The target is a flavodoxin-like domain-containing protein from Gemella, and the sequence used here may be a single domain of it.

Target sequence: MSIKLVYASLTGNTEMLSDLIIEKFEEEKGLEIEKLFIEDMEDFDFLDDADAFIVASYTYGEGELPEEMEEFYEALADKNYEGKIYGVIGTGDTIYDEYCVCVDQFDEQIAKTGATNPTENLKIEIEADTDEDFENIDKFIEAFASAL

Its site is built largely from loops, with help from neighboring helices and strands. The segment S9 to N13 offers backbone and small polar groups beside the hydrophobic L10. Y58, Y60 and Y96 supply aromatic surface, and acidic residues are plentiful, among them E39, E64, E67, E68, D93 and E127.

The binder is a 93-residue minibinder that starts from this sequence: QRRRDRIMILIVDLIDPEGDVRRLELRADGDEVFMRTHGTLFLPDIDEEIFRAFSDIPDHHDPRAIRRLTRDIRDEARRRGLRARIRLLVEPR

A model of the two together, with the target as the first chain:
């Protein structure tokens, strides 16, 4: 079972969410996830051999994709990921009308590859802090793991 | 609208184990940088260190520079036994 995670992070919030998800998958499900920071991605084949994957993105301002995610996002248009399971997670700030829209944008783009999203996207304001945040994290982990 | 047409505001909350907070609001408007601080937590040297690091960034819209700064802030907070809660905001000029 090969599970991979690709992330972008600006203030550390998305990186911390990604690390928390990875830690919980390992501790609670015994599943290892290979993490890649988007700026270290040398080509867009990293996910090609994964059985399942997670994309983690932040959103701020007017809802533009992180600049460092744009080429990866565009490259997904050429992928056939039928048979793979995926999830999308991310952080945002409710001060903006465009809350976590980059999560939705990646979900829409990855769906075109034929991959299957078994769960609701995970959207966290700033950093995981409230009981509701941890409940939503747990729901994401359970649903994603159950689909594997 | 392009990122460079916007004012960058980095908000850093440094929080001790009792929940006392020091907030730094760091604003970059072109070549002008500015900081406001408030809260009950007394941390005289960290404000100056963070402001200097923020001021030294040549392009506040460079995600690599912001990522390095916020990582350094979190590391310094951890060394002092503090939690850092960090937000990035943008405003139209």
């Amino acid at each position: 079972m090969s599970i991979k995670l690709v992330y972008a992070s600006l203030t550390g919030n998305t990186e911390m969410l990604s690390d928390l998800i990875i830690e919980k998958f390992e501790e609670e499900k015994g599943l290892e996830i290979e993490k890649l920071f988007i700026e270290d991605m040398e080509d867009f084949d990293f996910l090609d051999d994964a059985d399942a994957f997670i994309v983690a993105s932040y959103t701020y301002g007017e809802g533009e994709l992180p600049e460092e995610m744009e080429e990866f996002y565009e490259a997904l248009a050429d992928k056939n990921y039928e048979g793979k399971i995926y999830g999308v997670i991310g952080t945002g700030d409710t001060i903006y009308d465009e809350y976590c829209v980059c999560v939705d944008q990646f979900d829409e783009q990855i769906a075109k590859t034929g991959a299957t999203n078994p769960t609701e996207n995970l959207k966290i304001e700033i950093e995981a802090d409230t009981d509701e945040d941890f409940e939503n994290i747990d729901k994401f982990i359970e649903a994603f793991a159950s689909a594997l | 609208q392009r990122r460079r047409d916007r004012i960058m505001i980095l908000i850093v909350d440094l929080i001790d184990p009792e929940g006392d907070v020091r907030r730094l609001e760091l604003r970059a408007d072109g070549d002008e940088v500015f900081m406001r601080t408030h809260g009950t937590l007394f941390l005289p040297d960290i404000d100056e260190e963070i402001f200097r690091a923020f001021s030294d960034i040549p392009d506040h819209h460079d995600p690599r520079a912001i990522r390095r700064l916020t990582r350094d802030i979190r590391d310094e907070a951890r060394r002092r036994g503090l939690r850092a809660r960090i937000r990035l905001l943008v405003e139209p000029r």

It meets the target through its N-terminal loop, second helix and fourth strand. Each design below mutates the baseline, meaning the best binder so far, and is compared with it. All structures and binding outcomes here are computed; none has been measured.

The first design is R74E/R85Y/L88Q, and predicted binding is far weaker. In the baseline, the binder's helical R74 hydrogen-bonds to target N13 and the T11 backbone and lies against M16. On the strand, R85 rests on target I126 and E127, and L88 on L10 and Y60. The mutant cannot be placed on the target with confidence, so its contacts are unknown. Removing positive charge near an acidic site and making a hydrophobic contact polar could both hurt, but the mutations cannot be judged separately.

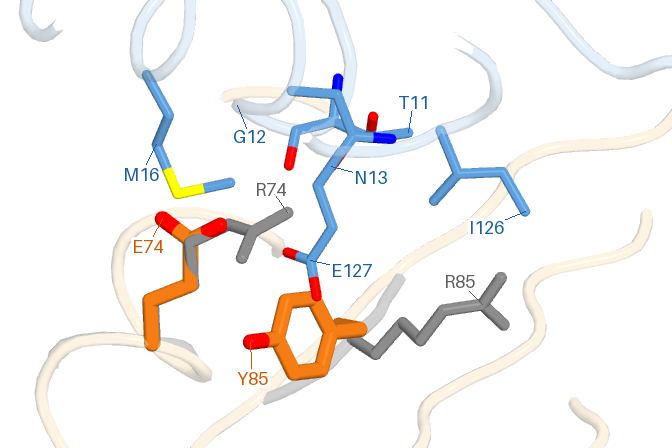
R85Y and R74E, laid onto the earlier pose, with old side chains in gray, new ones in orange, and target T11, G12, N13, M16, I126 and E127 in blue. In every panel, a dashed line is a polar contact in that particular model; the discussion ignores those that don't recur across predictions.

E91F leaves predicted binding about the same. The glutamate, in a loop after the binder's fourth strand, has no lasting contact, and phenylalanine only grazes target Y96. Binder L89 shifts from target Y96 to I95, and binder R67 trades a salt bridge with E15 for one with E39. The ring probably buries too little surface to matter.

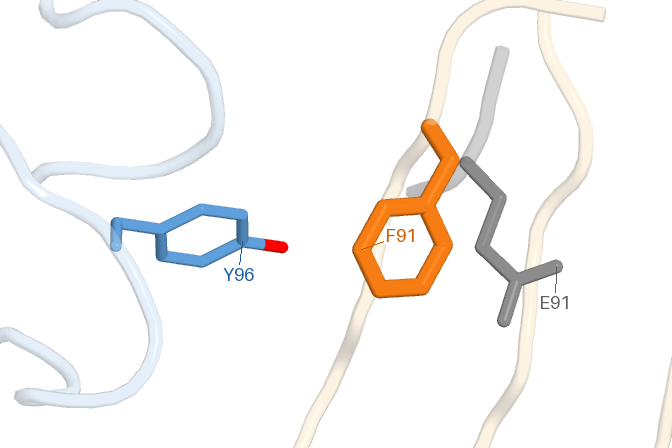
E91F with target Y96.

For R22E, in the binder's second strand, the predicted effect is neutral. Neither residue makes steady contact with the target, although binder R2 now leans on target E64. Reversing a charge away from the interface appears to be tolerated.

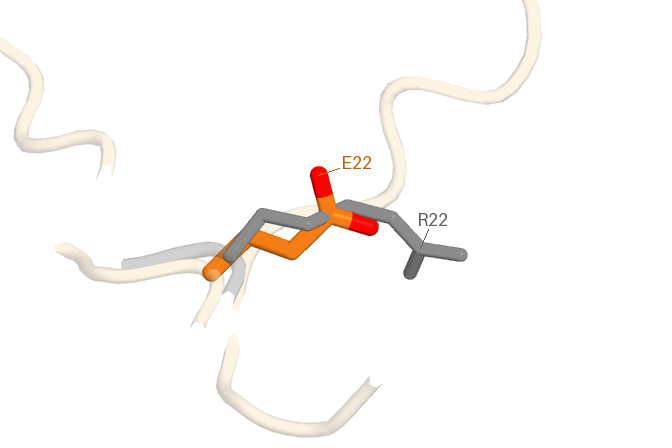
R22E, with no target residue near enough to draw.

R85H brings a predicted loss. Histidine sits against target I126 and E127, as arginine does, and the binder's R3 and R4 even add polar contacts elsewhere, so the contacts alone do not explain the result. One possibility is that the shorter, mostly neutral histidine complements E127 less well than a long, positive side chain.

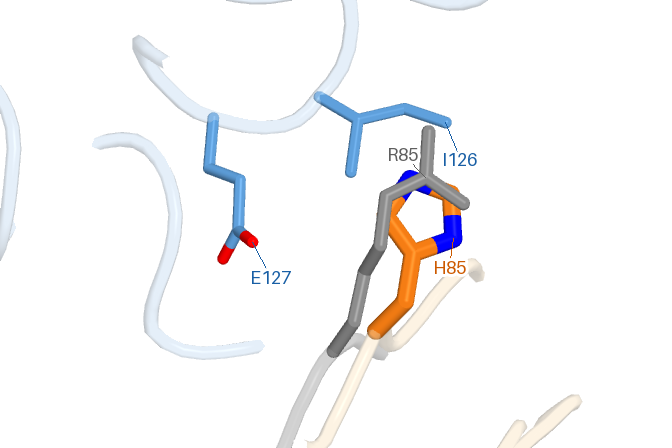
R85H with target I126 and E127.

With Q1N, predicted binding is essentially unchanged. The binder's first residue gives up a backbone hydrogen bond to target E62 and merely brushes E67, while binder R67 loses its salt bridge to target E15. Chain ends are often mobile, which may make a bond there worth little.

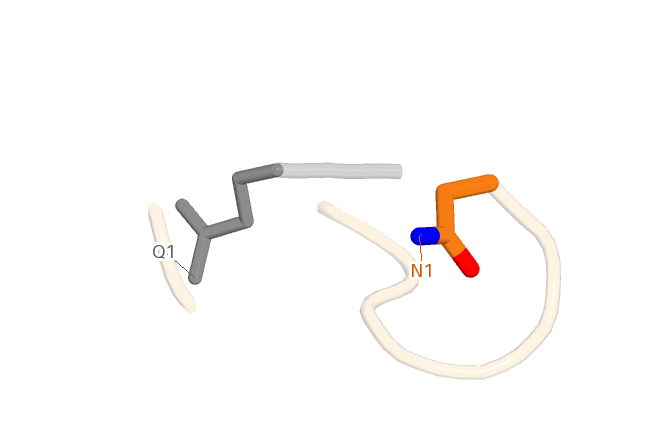
Q1N, with the old binder laid onto the new pose and no target residue close enough to show.

The predicted effect of T70Y is strongly negative. Threonine, on the binder's second helix, hydrogen-bonds to the backbone of target L10 and nestles against T11. With tyrosine, no reliable binding pose emerges. The large ring and its hydroxyl may be hard to accommodate against this loop in the present baseline, though without a pose that remains a guess.

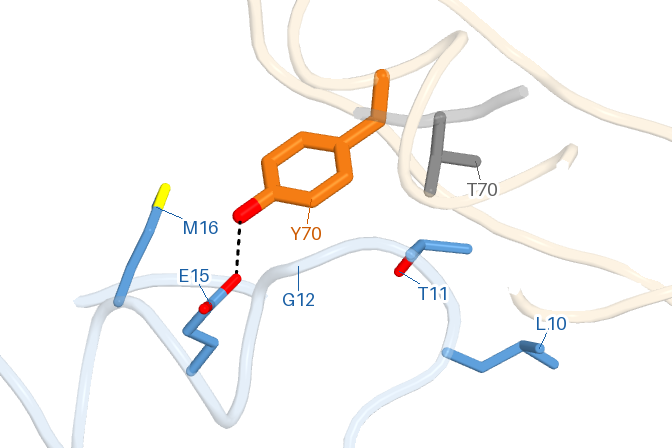
T70Y with target L10, T11, G12, E15 and M16.

R3I makes no appreciable difference to predicted binding. Arginine in the binder's N-terminal loop forms hydrogen bonds to target Y60 and the L65 backbone, and a salt bridge to E67. Isoleucine simply lies against Y60, while binder L89 picks up target I95. The new hydrophobic contacts may offset the polar ones, or those may contribute little in an exposed loop.

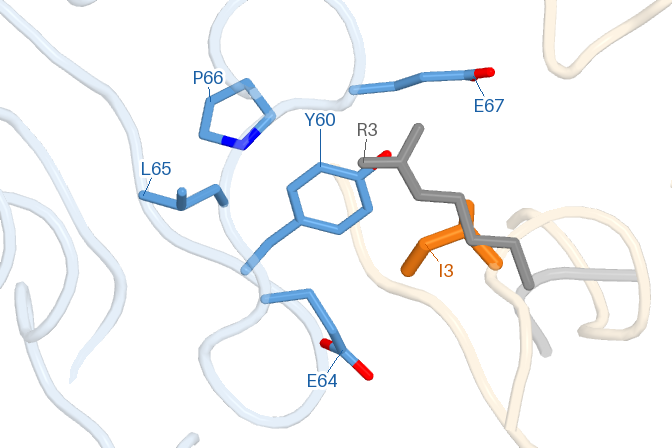
R3I with target Y60, E64, L65, P66 and E67.

R6W/R74D/R87Q produces a large predicted loss. In the binder's N-terminal loop, W6 settles against target Y60 and G61 in place of a salt bridge to E64. On the helix, D74 keeps none of arginine's contacts with T11, N13 and M16. On the strand, Q87 still touches I126 but has no salt bridge to D93. No mutation is isolated, but this design and the first both put an acid at position 74 and strip away other arginines, suggesting that the site favors positive charge and hydrogen-bond donors.

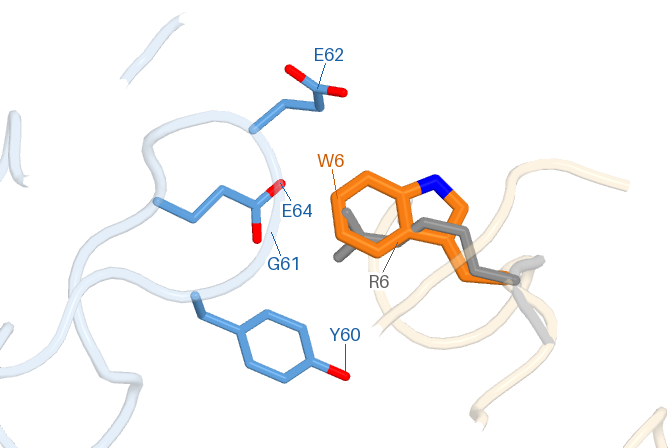
R6W with target Y60, G61, E62 and E64.

With P63R, predicted binding is stronger. Proline, in the binder's second helix, makes only glancing contact with target L10 and E68. Arginine lies against both and forms salt bridges with E39, E67 and E68. Binder R64 lets go of target E39 and binder R67 of E15, while R67, L88 and L89 gain packing on target L10, T11 and I95, respectively. Arginine probably suits the spot because its aliphatic stem can cover the leucine while its charged tip reaches the cluster of acids. P63R joins the baseline.

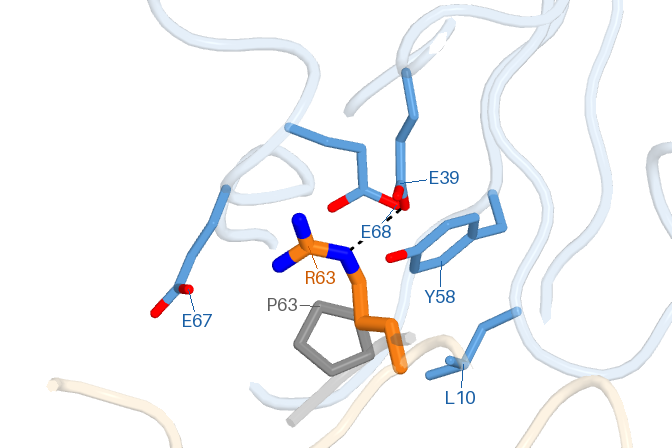
P63R with target L10, E39, Y58, E67 and E68.

L88Y gives neither a predicted gain nor a loss. On the binder's fourth strand, tyrosine touches the same target residues as leucine: L10, T11 and Y60. The position seems to have room for a ring, without an evident reward for it in this baseline.

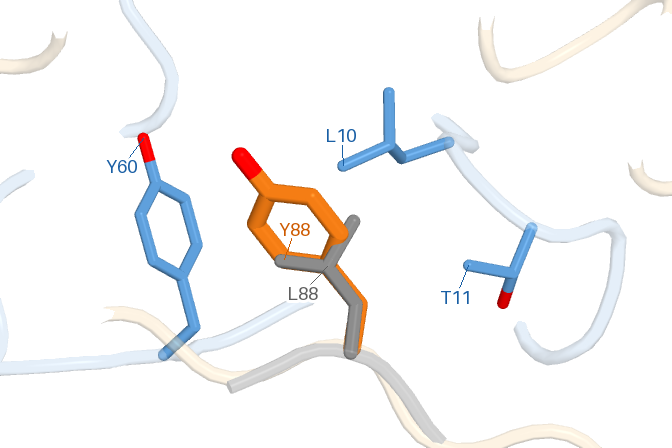
L88Y with target L10, T11 and Y60.

Predicted binding also holds steady with I46L/P58A/T70F. Binder positions 46, in the first helix, and 58, in a loop, have no regular target contact before or after. F70 exchanges threonine's hydrogen bond, which in this baseline goes to the target T11 backbone, for packing across L10 and T11. Binder L88 loses touch with T11 and Y60, and R6 with E62. Bulk alone is thus unlikely to explain the T70Y result; the hydroxyl, or the other differences between these binders, may matter.

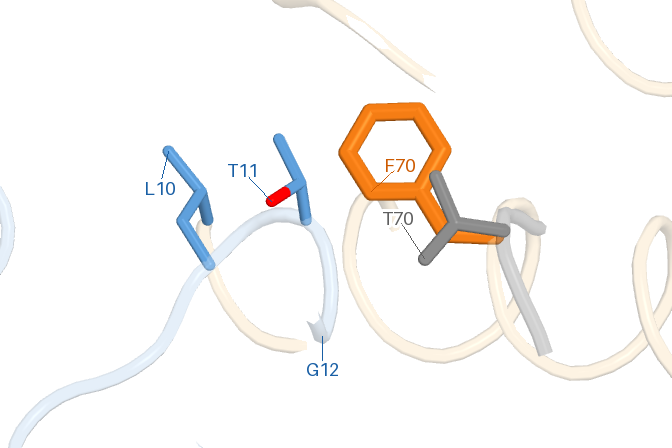
T70F with target L10, T11 and G12.

I66M has a roughly neutral predicted effect. Isoleucine on the binder's second helix rests on target L10, whereas methionine hardly reaches it. Close packing from this position appears dispensable, perhaps because neighboring binder residues also cover the leucine.

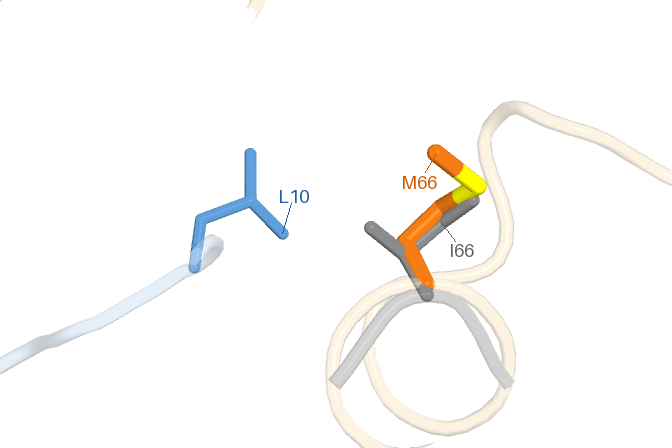
I66M with target L10.

For Q1S/H38S/R63P, the predicted effect is negative. Binder S1 lacks the backbone hydrogen bond that Q1 now makes to target E67, and position 38, in the third strand, stays out of contact. Proline at 63 forfeits the salt bridges to target E39, E67 and E68, and although binder R64 returns to E39, R85 and L88 each lose some packing. The reversal at 63 is the likeliest cause, since the opposite mutation alone gives a predicted gain.

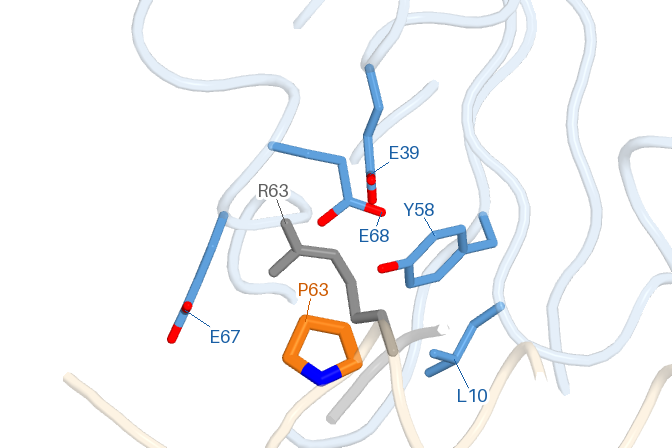
R63P with target L10, E39, Y58, E67 and E68.

E49R/T70F/L88Y yields a predicted gain. Position 49, in the binder's first helix, has no steady contact as either residue, though arginine makes the binder more positive toward an acidic target. F70 again trades a hydrogen bond for packing on target L10 and T11, while Y88 touches only L10. Binder R6, L89 and V90 gain packing on target Y60, D93 and G61, respectively; R74 leaves M16, and salt bridges from R6 to E62 and R85 to E127 disappear. Neither ring gives a predicted gain in its earlier design, so the benefit may come from their pairing around L10, from the charge change, or from both. All three mutations enter the baseline.

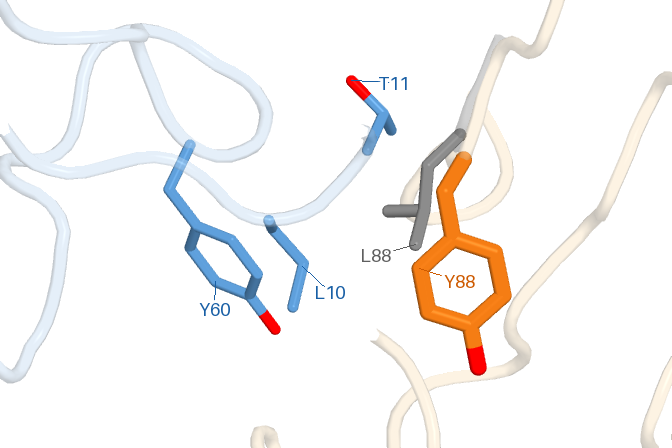
L88Y with target L10, T11 and Y60.

With I86F/Y88F/P92E, predicted binding is much weaker. On the binder's fourth strand, F86 stays against target T11 but loses the backbone hydrogen bond to N13. F88 keeps L10 and adds Y60 and a backbone bond to Y96. In the following loop, E92 abandons proline's contact with target I95. Binder R63 also loses its salt bridge to E39, which R64 takes up, and its packing on E68, while gaining a hydrogen bond to Y60. A displaced strand or an added acid near target D93 could be responsible, but these mutations are not tested apart.

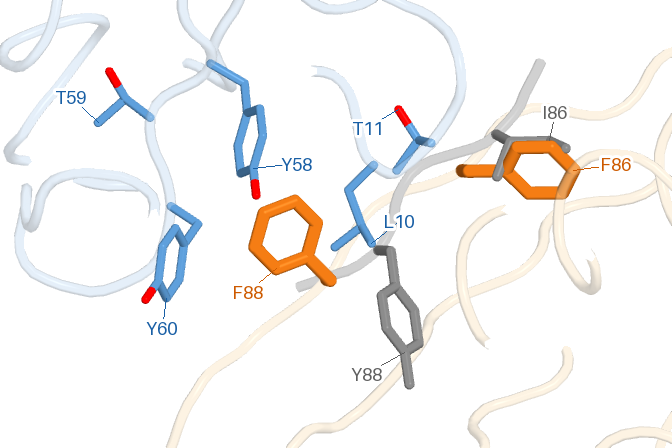
Y88F and I86F with target L10, T11, Y58, T59 and Y60.

The best design overall is E49R/P63R/T70F/L88Y. Its predicted binding is far stronger than that of the starting binder, and its interface is modelled with confidence.

Final sequence: QRRRDRIMILIVDLIDPEGDVRRLELRADGDEVFMRTHGTLFLPDIDERIFRAFSDIPDHHDRRAIRRLFRDIRDEARRRGLRARIRYLVEPR

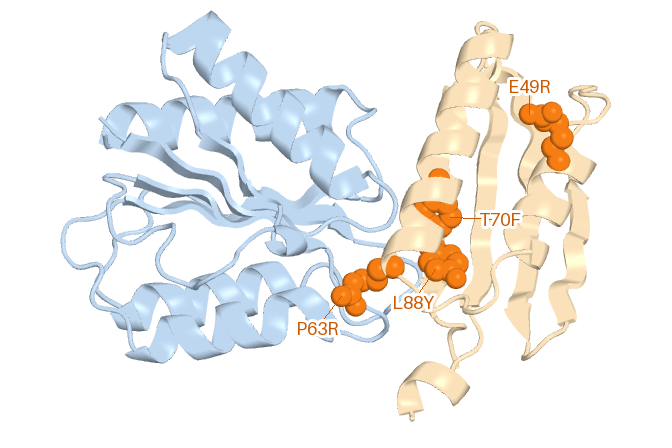
The final complex, with the target in pale blue, the binder in pale orange, and side chains that differ from the start as orange spheres.

The predictions favor a binder that covers target L10 and T11 with hydrophobic surface and meets the surrounding acids with arginine. The clearest case is binder R63, which reaches target E39, E67 and E68. Binder F70 and Y88 both contact L10, although their predicted gain appears only together and alongside E49R. The favored helix retains R74 as a donor to target T11 and N13. The favored strand retains I86 and V90, whose backbones bond to target N13 and Y96, and R83, R85 and R87 facing target D93 and the I126 to D129 stretch.

The predictions disfavor proline at binder position 63, histidine at 85 and, at least in the starting binder, tyrosine at 70. With less certainty, because the mutations come in groups, they also disfavor acids at 74 or 92, glutamine at 87 or 88, and phenylalanine at 86. The substitutions tried singly at 1, 3, 22, 66 and 91 make little predicted difference.